# Side-chain chemistry at the interface between a minibinder and a LuxR-type protein

A binder that covers exposed hydrocarbon must also accommodate the polar groups around it, which lose contact with water as the surfaces meet. This was the problem posed by an HTH luxR-type domain-containing protein from Bacteroidota, whose site combined aromatic and aliphatic side chains on β-strands with charged and hydrogen-bonding groups. All structures and binding effects described here were computed, and only experiments could confirm them.

Target sequence: MKENLKNLENLHEVWSVAKPKKFSAYNKIKFDELTNSIMNSGPFYYYIIDFFDMSISNVSDSIYDIHDIEGRKATFDDVLKAMHPEDVDFVVKAEAFLTKFFSNNIHREKLLTYKISYCFRSKLRNGNYGLFNHQALMLTMDEDGGYGKSLNIHTHIDHLSNHNTYKISLIGLNGEPSFMNISLEDNGKNTIEFSKREIDIIRLISNGKSNEQIGQELVISPLTVKKHRSNILEKAECSNTAQLIKNCIQQGIL

Starting minibinder, 90 residues: SEYEELVDLLGNLAEEGEVPKQRVHLVSQSIAQQVDGFMVSLKLNHKDGPDFKAEYKQLEEDRKLVMDFVKFMKPFAEAEKAADDAAASH

The predicted pose of the binder on its target:
């Protein structure tokens, strides 16, 4: 009887001592860091650029959870200011390369058939830099065939990839081929081209589908699937499927 | 969710005539593929994480939402293409 009373008093004393005011203050500070470190639904933000005046519109509210932006009316300048200074040169050169590529007559009509993808670091709300994948899809062209409005999506990918290859991808839409590993250093000389069929196979492989399941879905034989898998690995200079999938995720193919 | 707001934006752009329905349909397919990529990456990098089940379930719901929008837009995109083709051929 007396021993039970003493044990209860000890438990109460332990619990009362364990409720320091410092603990609740630390929890507030760490909550923002925990949120930034864990991928939640909505790990991205988007906005529309109007290339006429470089204004942005339709900015998703998640931008304010991801970046430290003053006020509630983000501008394109706020997006650019968040970018890591060491990555700015790459981004400027990537955009210049892409603009020139699509300005040639033989490629201008293709602008609407590609999603552009590359990565850079941007400053998180906690002051640390995280790796972001930038994807852009042109929504409209101007009357003279120049840039109109684009949808831009920035995805925080630190938990998916911790390495920036400084490569550009063009992901084909509407049956167009995709291009991976576009390098500014060699003017795209070592670019990897994937047909739509090859991309479909890569996506099915990434979902754990067998050769038989892929063959059923694409209406081709399992032997043809196996040949495609081999050709894809050789083309991508990958020794195994895991390496291929990692590279495709990093490059925005997946 | 952010995906719900995004498909609502795309739907409004198509309804208002600012962006062709074919374009909105194509863009929405690309967004669905992005969700698939996130689901693959989550499995490869974080399947043993404490939040994996909840995060993966959220991505499955997001995927369904985007795919429902893709399916919704498809007949409008096809009708627009047919009308454009007919006008071009006279």

In the starting model, the binder's first helix lay against target Phe44, Tyr46 and Ile48. Its second helix ran from target Leu112 and Leu139, past Thr155, to His159, while its third made little contact. A script chose the replacements, applying each round to the best design so far.

## Round 1: p.Leu10Tyr + p.Arg23Gln

Binder Leu10, in helix 1, had no consistent target contact. Arg23, in helix 2, hydrogen-bonded to the backbone of target Leu112 and Met138 and rested against Leu112 and Leu139. The variant ranked worse than the starting design.

Gln23 preserved those contacts and Tyr10 reached target Leu151, but the binder shifted, and helix 1 lost a contact with target Gly42 and a hydrogen bond to Tyr46. The bulkier tyrosine may have displaced that helix, although this round could not separate the two replacements.

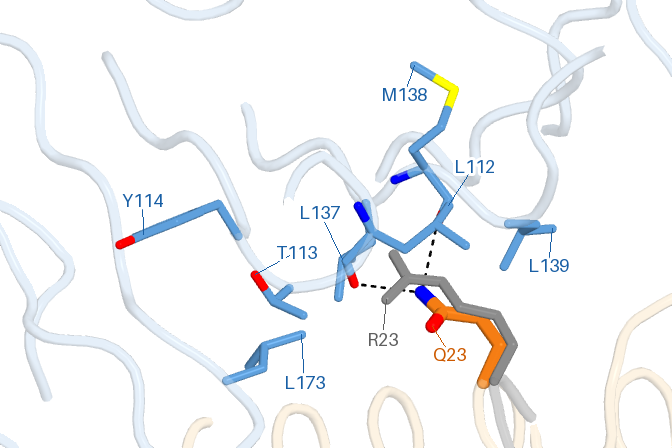
The p.Arg23Gln replacement near target Leu112, Met138 and Leu139, with the old side chain gray, the new one orange and target residues blue. Throughout, dashed lines are the polar contacts of just the one model drawn; the description keeps to bonds found in a majority of the models.

## Round 2: p.Gln34His + p.Phe38Gln

Both helix 2 residues met target Thr155, Gln34 through a hydrogen bond and Phe38 through packing. This pair was predicted to bind more tightly and was carried forward.

His34 kept the hydrogen bond and added packing against target Phe44 and Ile153, while Gln38 lay against target Pro43. Farther along, binder Ser41 and Asn45 gained contacts with target His159, though some contacts elsewhere were lost. An imidazole offers both a flat face and polar nitrogens, which plausibly suited this mixed patch, but the gain belonged to the pair.

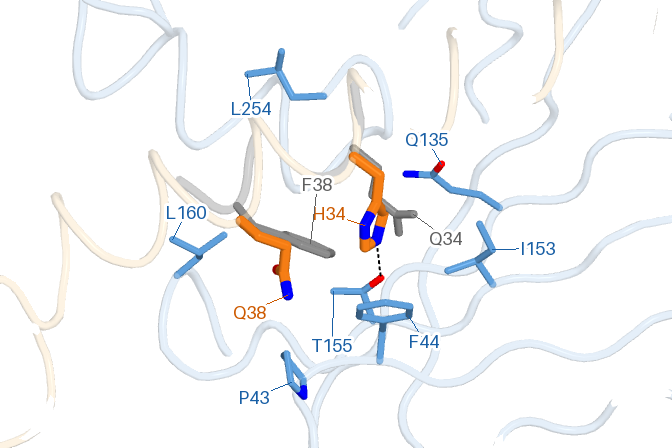
The p.Gln34His + p.Phe38Gln replacements with target Pro43, Phe44, Ile153 and Thr155.

## Round 3: p.Glu55Gln

Glu55, in binder helix 3, leaned on target Met39. Neutralizing it left the ranking about level, and the replacement was not kept.

Gln55 found no lasting partner, but in the shifted complex binder Leu13 and Glu18 reached target Ile29 and Ala25, respectively. These gains may have offset the loss.

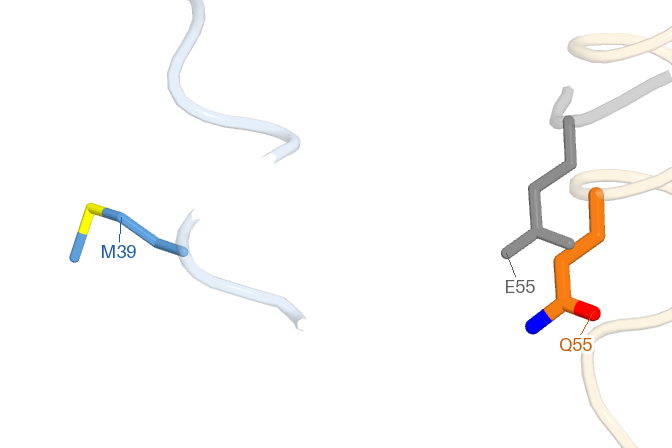
The p.Glu55Gln replacement beside target Met39.

## Round 4: p.Tyr3Asp + p.Arg63Thr

Tyr3, in binder helix 1, packed against target Phe44, whereas Arg63, in helix 3, only grazed target Asn207. The variant came out far behind in the prediction.

It could not be placed reliably on the target, so its contacts were unknown. Exchanging an aromatic ring for a carboxylate beside phenylalanine would be expected to sacrifice packing and incur a desolvation cost, though Thr63 may also have contributed.

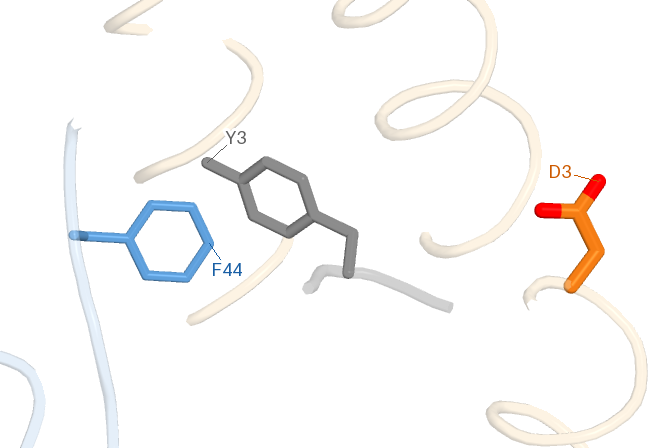
The p.Tyr3Asp replacement near target Phe44, with the variant superimposed on the earlier design's pose.

## Round 5: p.Leu26Phe + p.His34Arg

In binder helix 2, Leu26 touched target Asn174, and His34 engaged target Phe44, Ile153 and Thr155. Predicted binding was far weaker than for the best design so far.

No dependable binding geometry emerged. A long, charged arginine may have fitted poorly where histidine had met nonpolar groups, or phenylalanine may have been too large for position 26.

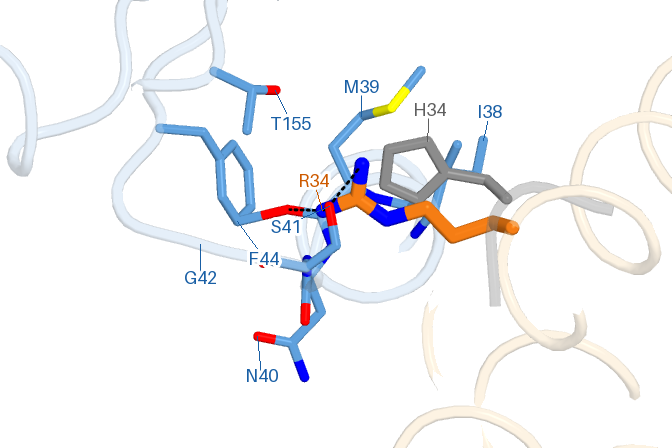
The p.His34Arg replacement with target Gly42, Phe44 and Thr155.

## Round 6: p.Leu26Phe + p.Ile31Lys

Binder Leu26, the neighbor of target Asn174, was now replaced together with Ile31, a helix 2 residue that lightly brushed target Leu151 and Ile153. The design ranked far worse.

Its position on the target was again uncertain. Lysine could have introduced a charge into a nonpolar environment. The recurrence of Phe26 in two large setbacks also cast suspicion on it, but it was never tested alone.

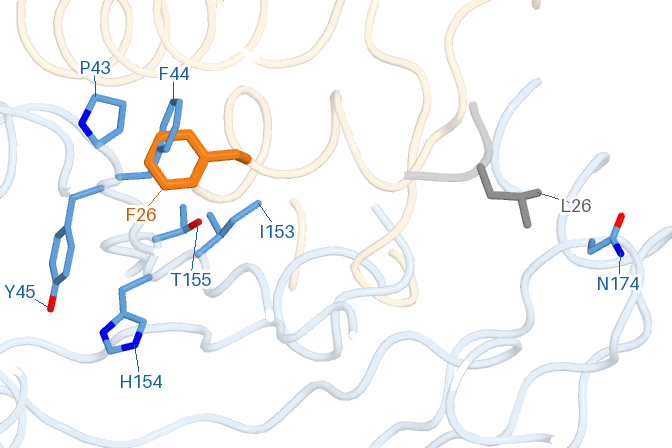
The p.Leu26Phe replacement, overlaid on the earlier design's pose, with target Phe44, Ile153 and Asn174.

## Round 7: p.Glu5Arg + p.Arg23Met

Glu5, in binder helix 1, sat near the like charge of target Asp61. Binder Arg23 still bonded to the target backbone and lay against target Leu112 and Leu139. The variant ranked about the same and was set aside.

As the binder moved, Arg5 met target Phe23. Binder Met23 retained the leucine contacts without the hydrogen bonds, and binder Val27 took over from Ser30 against target Leu137. Either those bonds mattered little, or relief of the charge repulsion compensated for them.

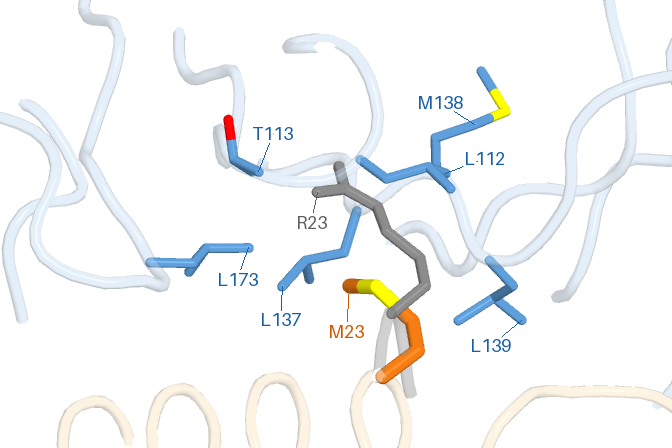
The p.Arg23Met replacement among target Leu112, Met138 and Leu139.

## Round 8: p.Leu13Phe

Leu13, in binder helix 1, made only glancing contact with target Ile48 and Leu139. With phenylalanine there, the design was predicted to bind far more weakly.

Phe13 did settle against target Leu139, but the binder was repositioned, separating its Gln33 from target Arg203 and its Val40 from target Ser206. The larger ring apparently gained local packing at the expense of helix 2.

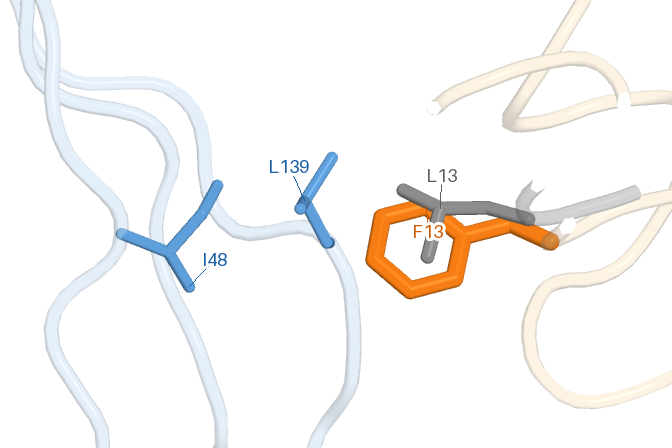
The p.Leu13Phe replacement beside target Ile48 and Leu139.

## Round 9: p.Ile31Ala + p.Leu44Trp

Both helix 2 residues made marginal contacts, Ile31 with target Leu151 and Ile153, and Leu44 with target Ile245 and Lys246. The pair fell far behind in the prediction.

The modelled complex was too uncertain to interpret. Alanine may have removed hydrophobic support, consistent with the earlier lysine result at position 31, or tryptophan may have crowded the target helix.

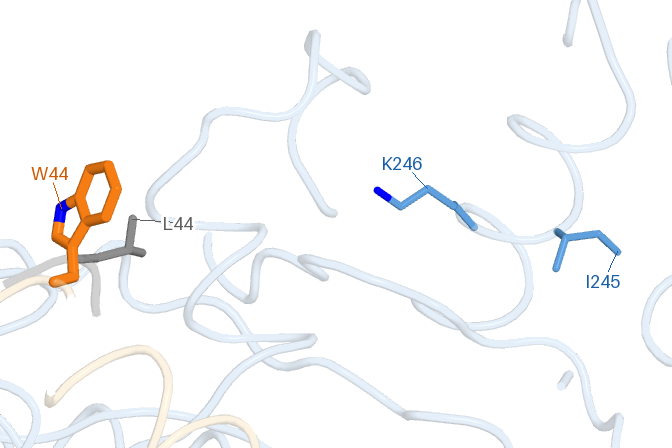
The p.Leu44Trp replacement next to target Ile245 and Lys246.

## Round 10: p.Arg23Gln

Binder Arg23, which bonded to the backbone of target Leu112 and Met138 and packed against Leu112 and Leu139, was this time replaced alone. The variant ranked better and became the best design so far.

Gln23 maintained all of these interactions. The binder shifted and its Val27 regained target Leu137, although its Glu18 lost a salt bridge to target Lys149 and its Gln33 a hydrogen bond to target Arg203. A neutral amide may satisfy the same backbone groups at a lower desolvation cost than arginine. The result also implicated Tyr10 in round 1, although the background sequence had since changed.

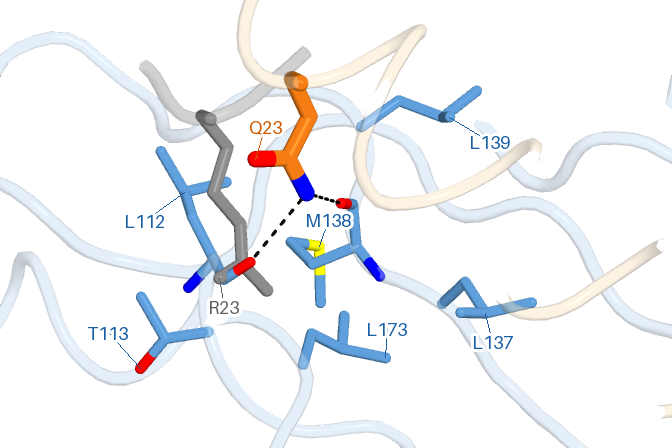
The p.Arg23Gln replacement with target Leu112, Leu137, Met138 and Leu139.

## Round 11: p.Asp8Glu + p.Gln23Ala

Asp8, in binder helix 1, had no regular partner, while binder Gln23 engaged target Leu112, Met138 and Leu139. Weaker binding was predicted for this variant.

Glu8 scarcely reached target Phe31. Ala23 lost the hydrogen bonds and most of the packing, though binder Gln33 recovered its bond to target Arg203. Since methionine had been tolerated at position 23 without hydrogen bonds, lost packing was a likely contributor, but neither replacement there was isolated.

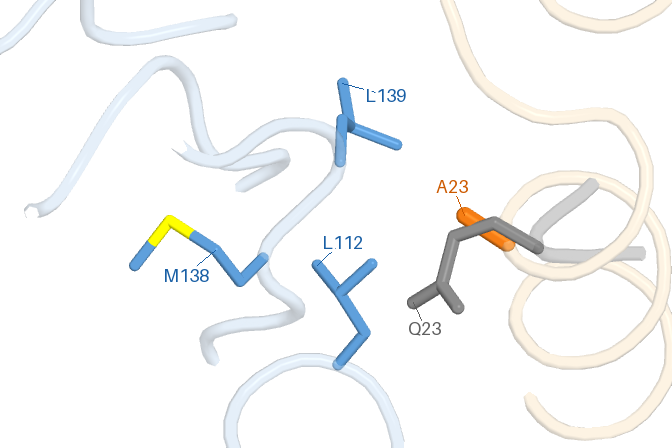
The p.Gln23Ala replacement facing target Leu112, Met138 and Leu139.

## Round 12: p.Phe76Leu

Phe76, in binder helix 3, made no sustained contact with the target. Its replacement came out roughly even in the prediction and was not retained.

Leu76 likewise stayed off the interface, which probably explained the tolerance. A shift brought binder Leu44 against target Lys246 and binder Glu5 near target Asp61, while binder Val40 left target Ile249.

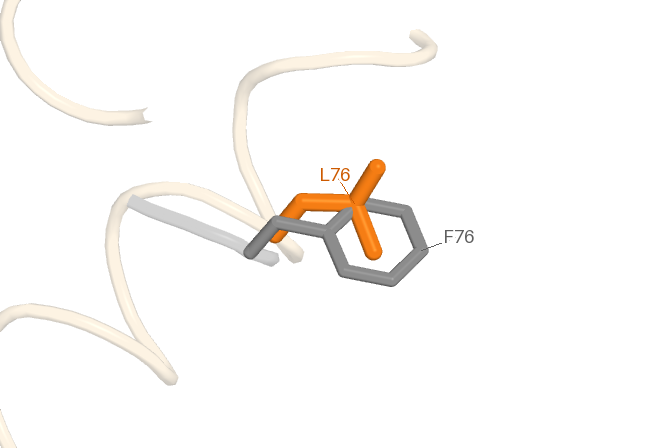
The p.Phe76Leu replacement, with no target residue close enough to be drawn.

## Round 13: p.Leu44Met + p.Phe72Tyr

In the best design so far, neither Leu44 in helix 2 nor Phe72 in helix 3 touched the target consistently. Predicted binding was essentially unchanged, so neither replacement was kept.

Met44 reached target Ala242, Ile245 and Lys246, while Tyr72 remained unengaged and binder Val40 lost contact with target Ile249. The flexible methionine may simply have redistributed packing along the same target surface.

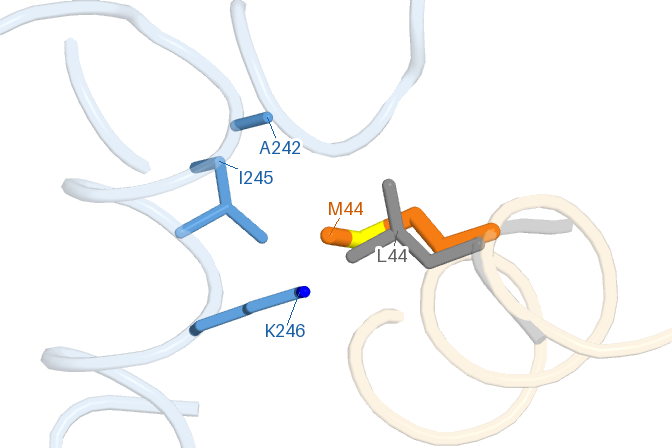
The p.Leu44Met replacement with target Ala242, Ile245 and Lys246.

## Round 14: p.Phe72Tyr

Binder Phe72, which lacked a stable target contact, received a hydroxyl group as the sole change. The variant ranked about equal and was not adopted.

Although the binder shifted, Tyr72 acquired no partner. Its neutrality suggested that Met44 had also been roughly neutral in the preceding round, despite its added contacts.

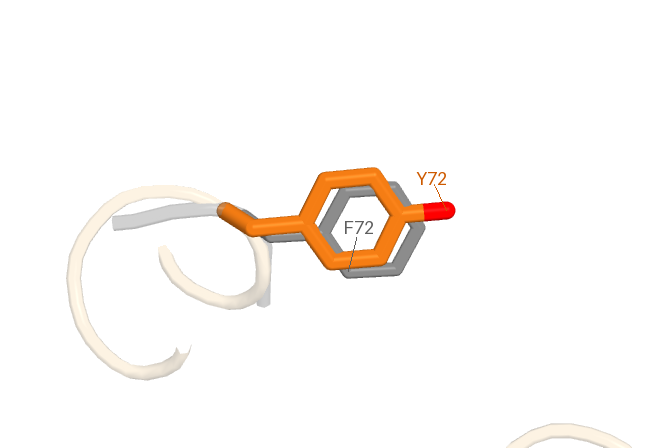
The p.Phe72Tyr replacement, with no target residue within drawing distance.

## The resulting design and the preferences of the site

The best design overall came from round 10 and carried p.Arg23Gln + p.Gln34His + p.Phe38Gln. It ranked far better than the start, and its interface was predicted with confidence.

Final sequence: SEYEELVDLLGNLAEEGEVPKQQVHLVSQSIAQHVDGQMVSLKLNHKDGPDFKAEYKQLEEDRKLVMDFVKFMKPFAEAEKAADDAAASH

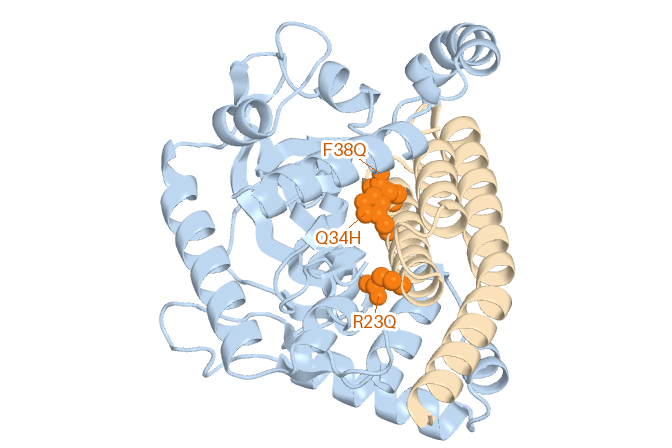
The whole final complex, with the target pale blue, the binder pale orange and the side chains that differ from the start as orange spheres.

The predictions favored a first helix with an aromatic Tyr3 against target Phe44, and aliphatic Leu6 and Leu9 over target Tyr46, Ile48 and Leu151. In binder helix 2, they favored a neutral amide at position 23, long enough to pack against target Leu112 and Leu139 while bonding to the backbone. Histidine at 34 and glutamine at 38 were favored as a pair for the patch around target Phe44 and Thr155. Binder Leu26, Val27 and Val40 supplied further aliphatic packing, Ser30 and Ser41 supplied hydrogen bonds, and Asp36 formed a salt bridge with target Arg203, although most of these positions were never varied.

The clearest feature to avoid was a phenylalanine ring at binder position 13. Paired replacements argued less directly against aromatic bulk at 10, 26 and 44, aspartate at 3, lysine at 31, arginine at 34, and truncation to alanine at 23 or 31. Overall, the predictions favored moderately sized side chains that combined packing with hydrogen bonding and left both contacting helices seated on the target.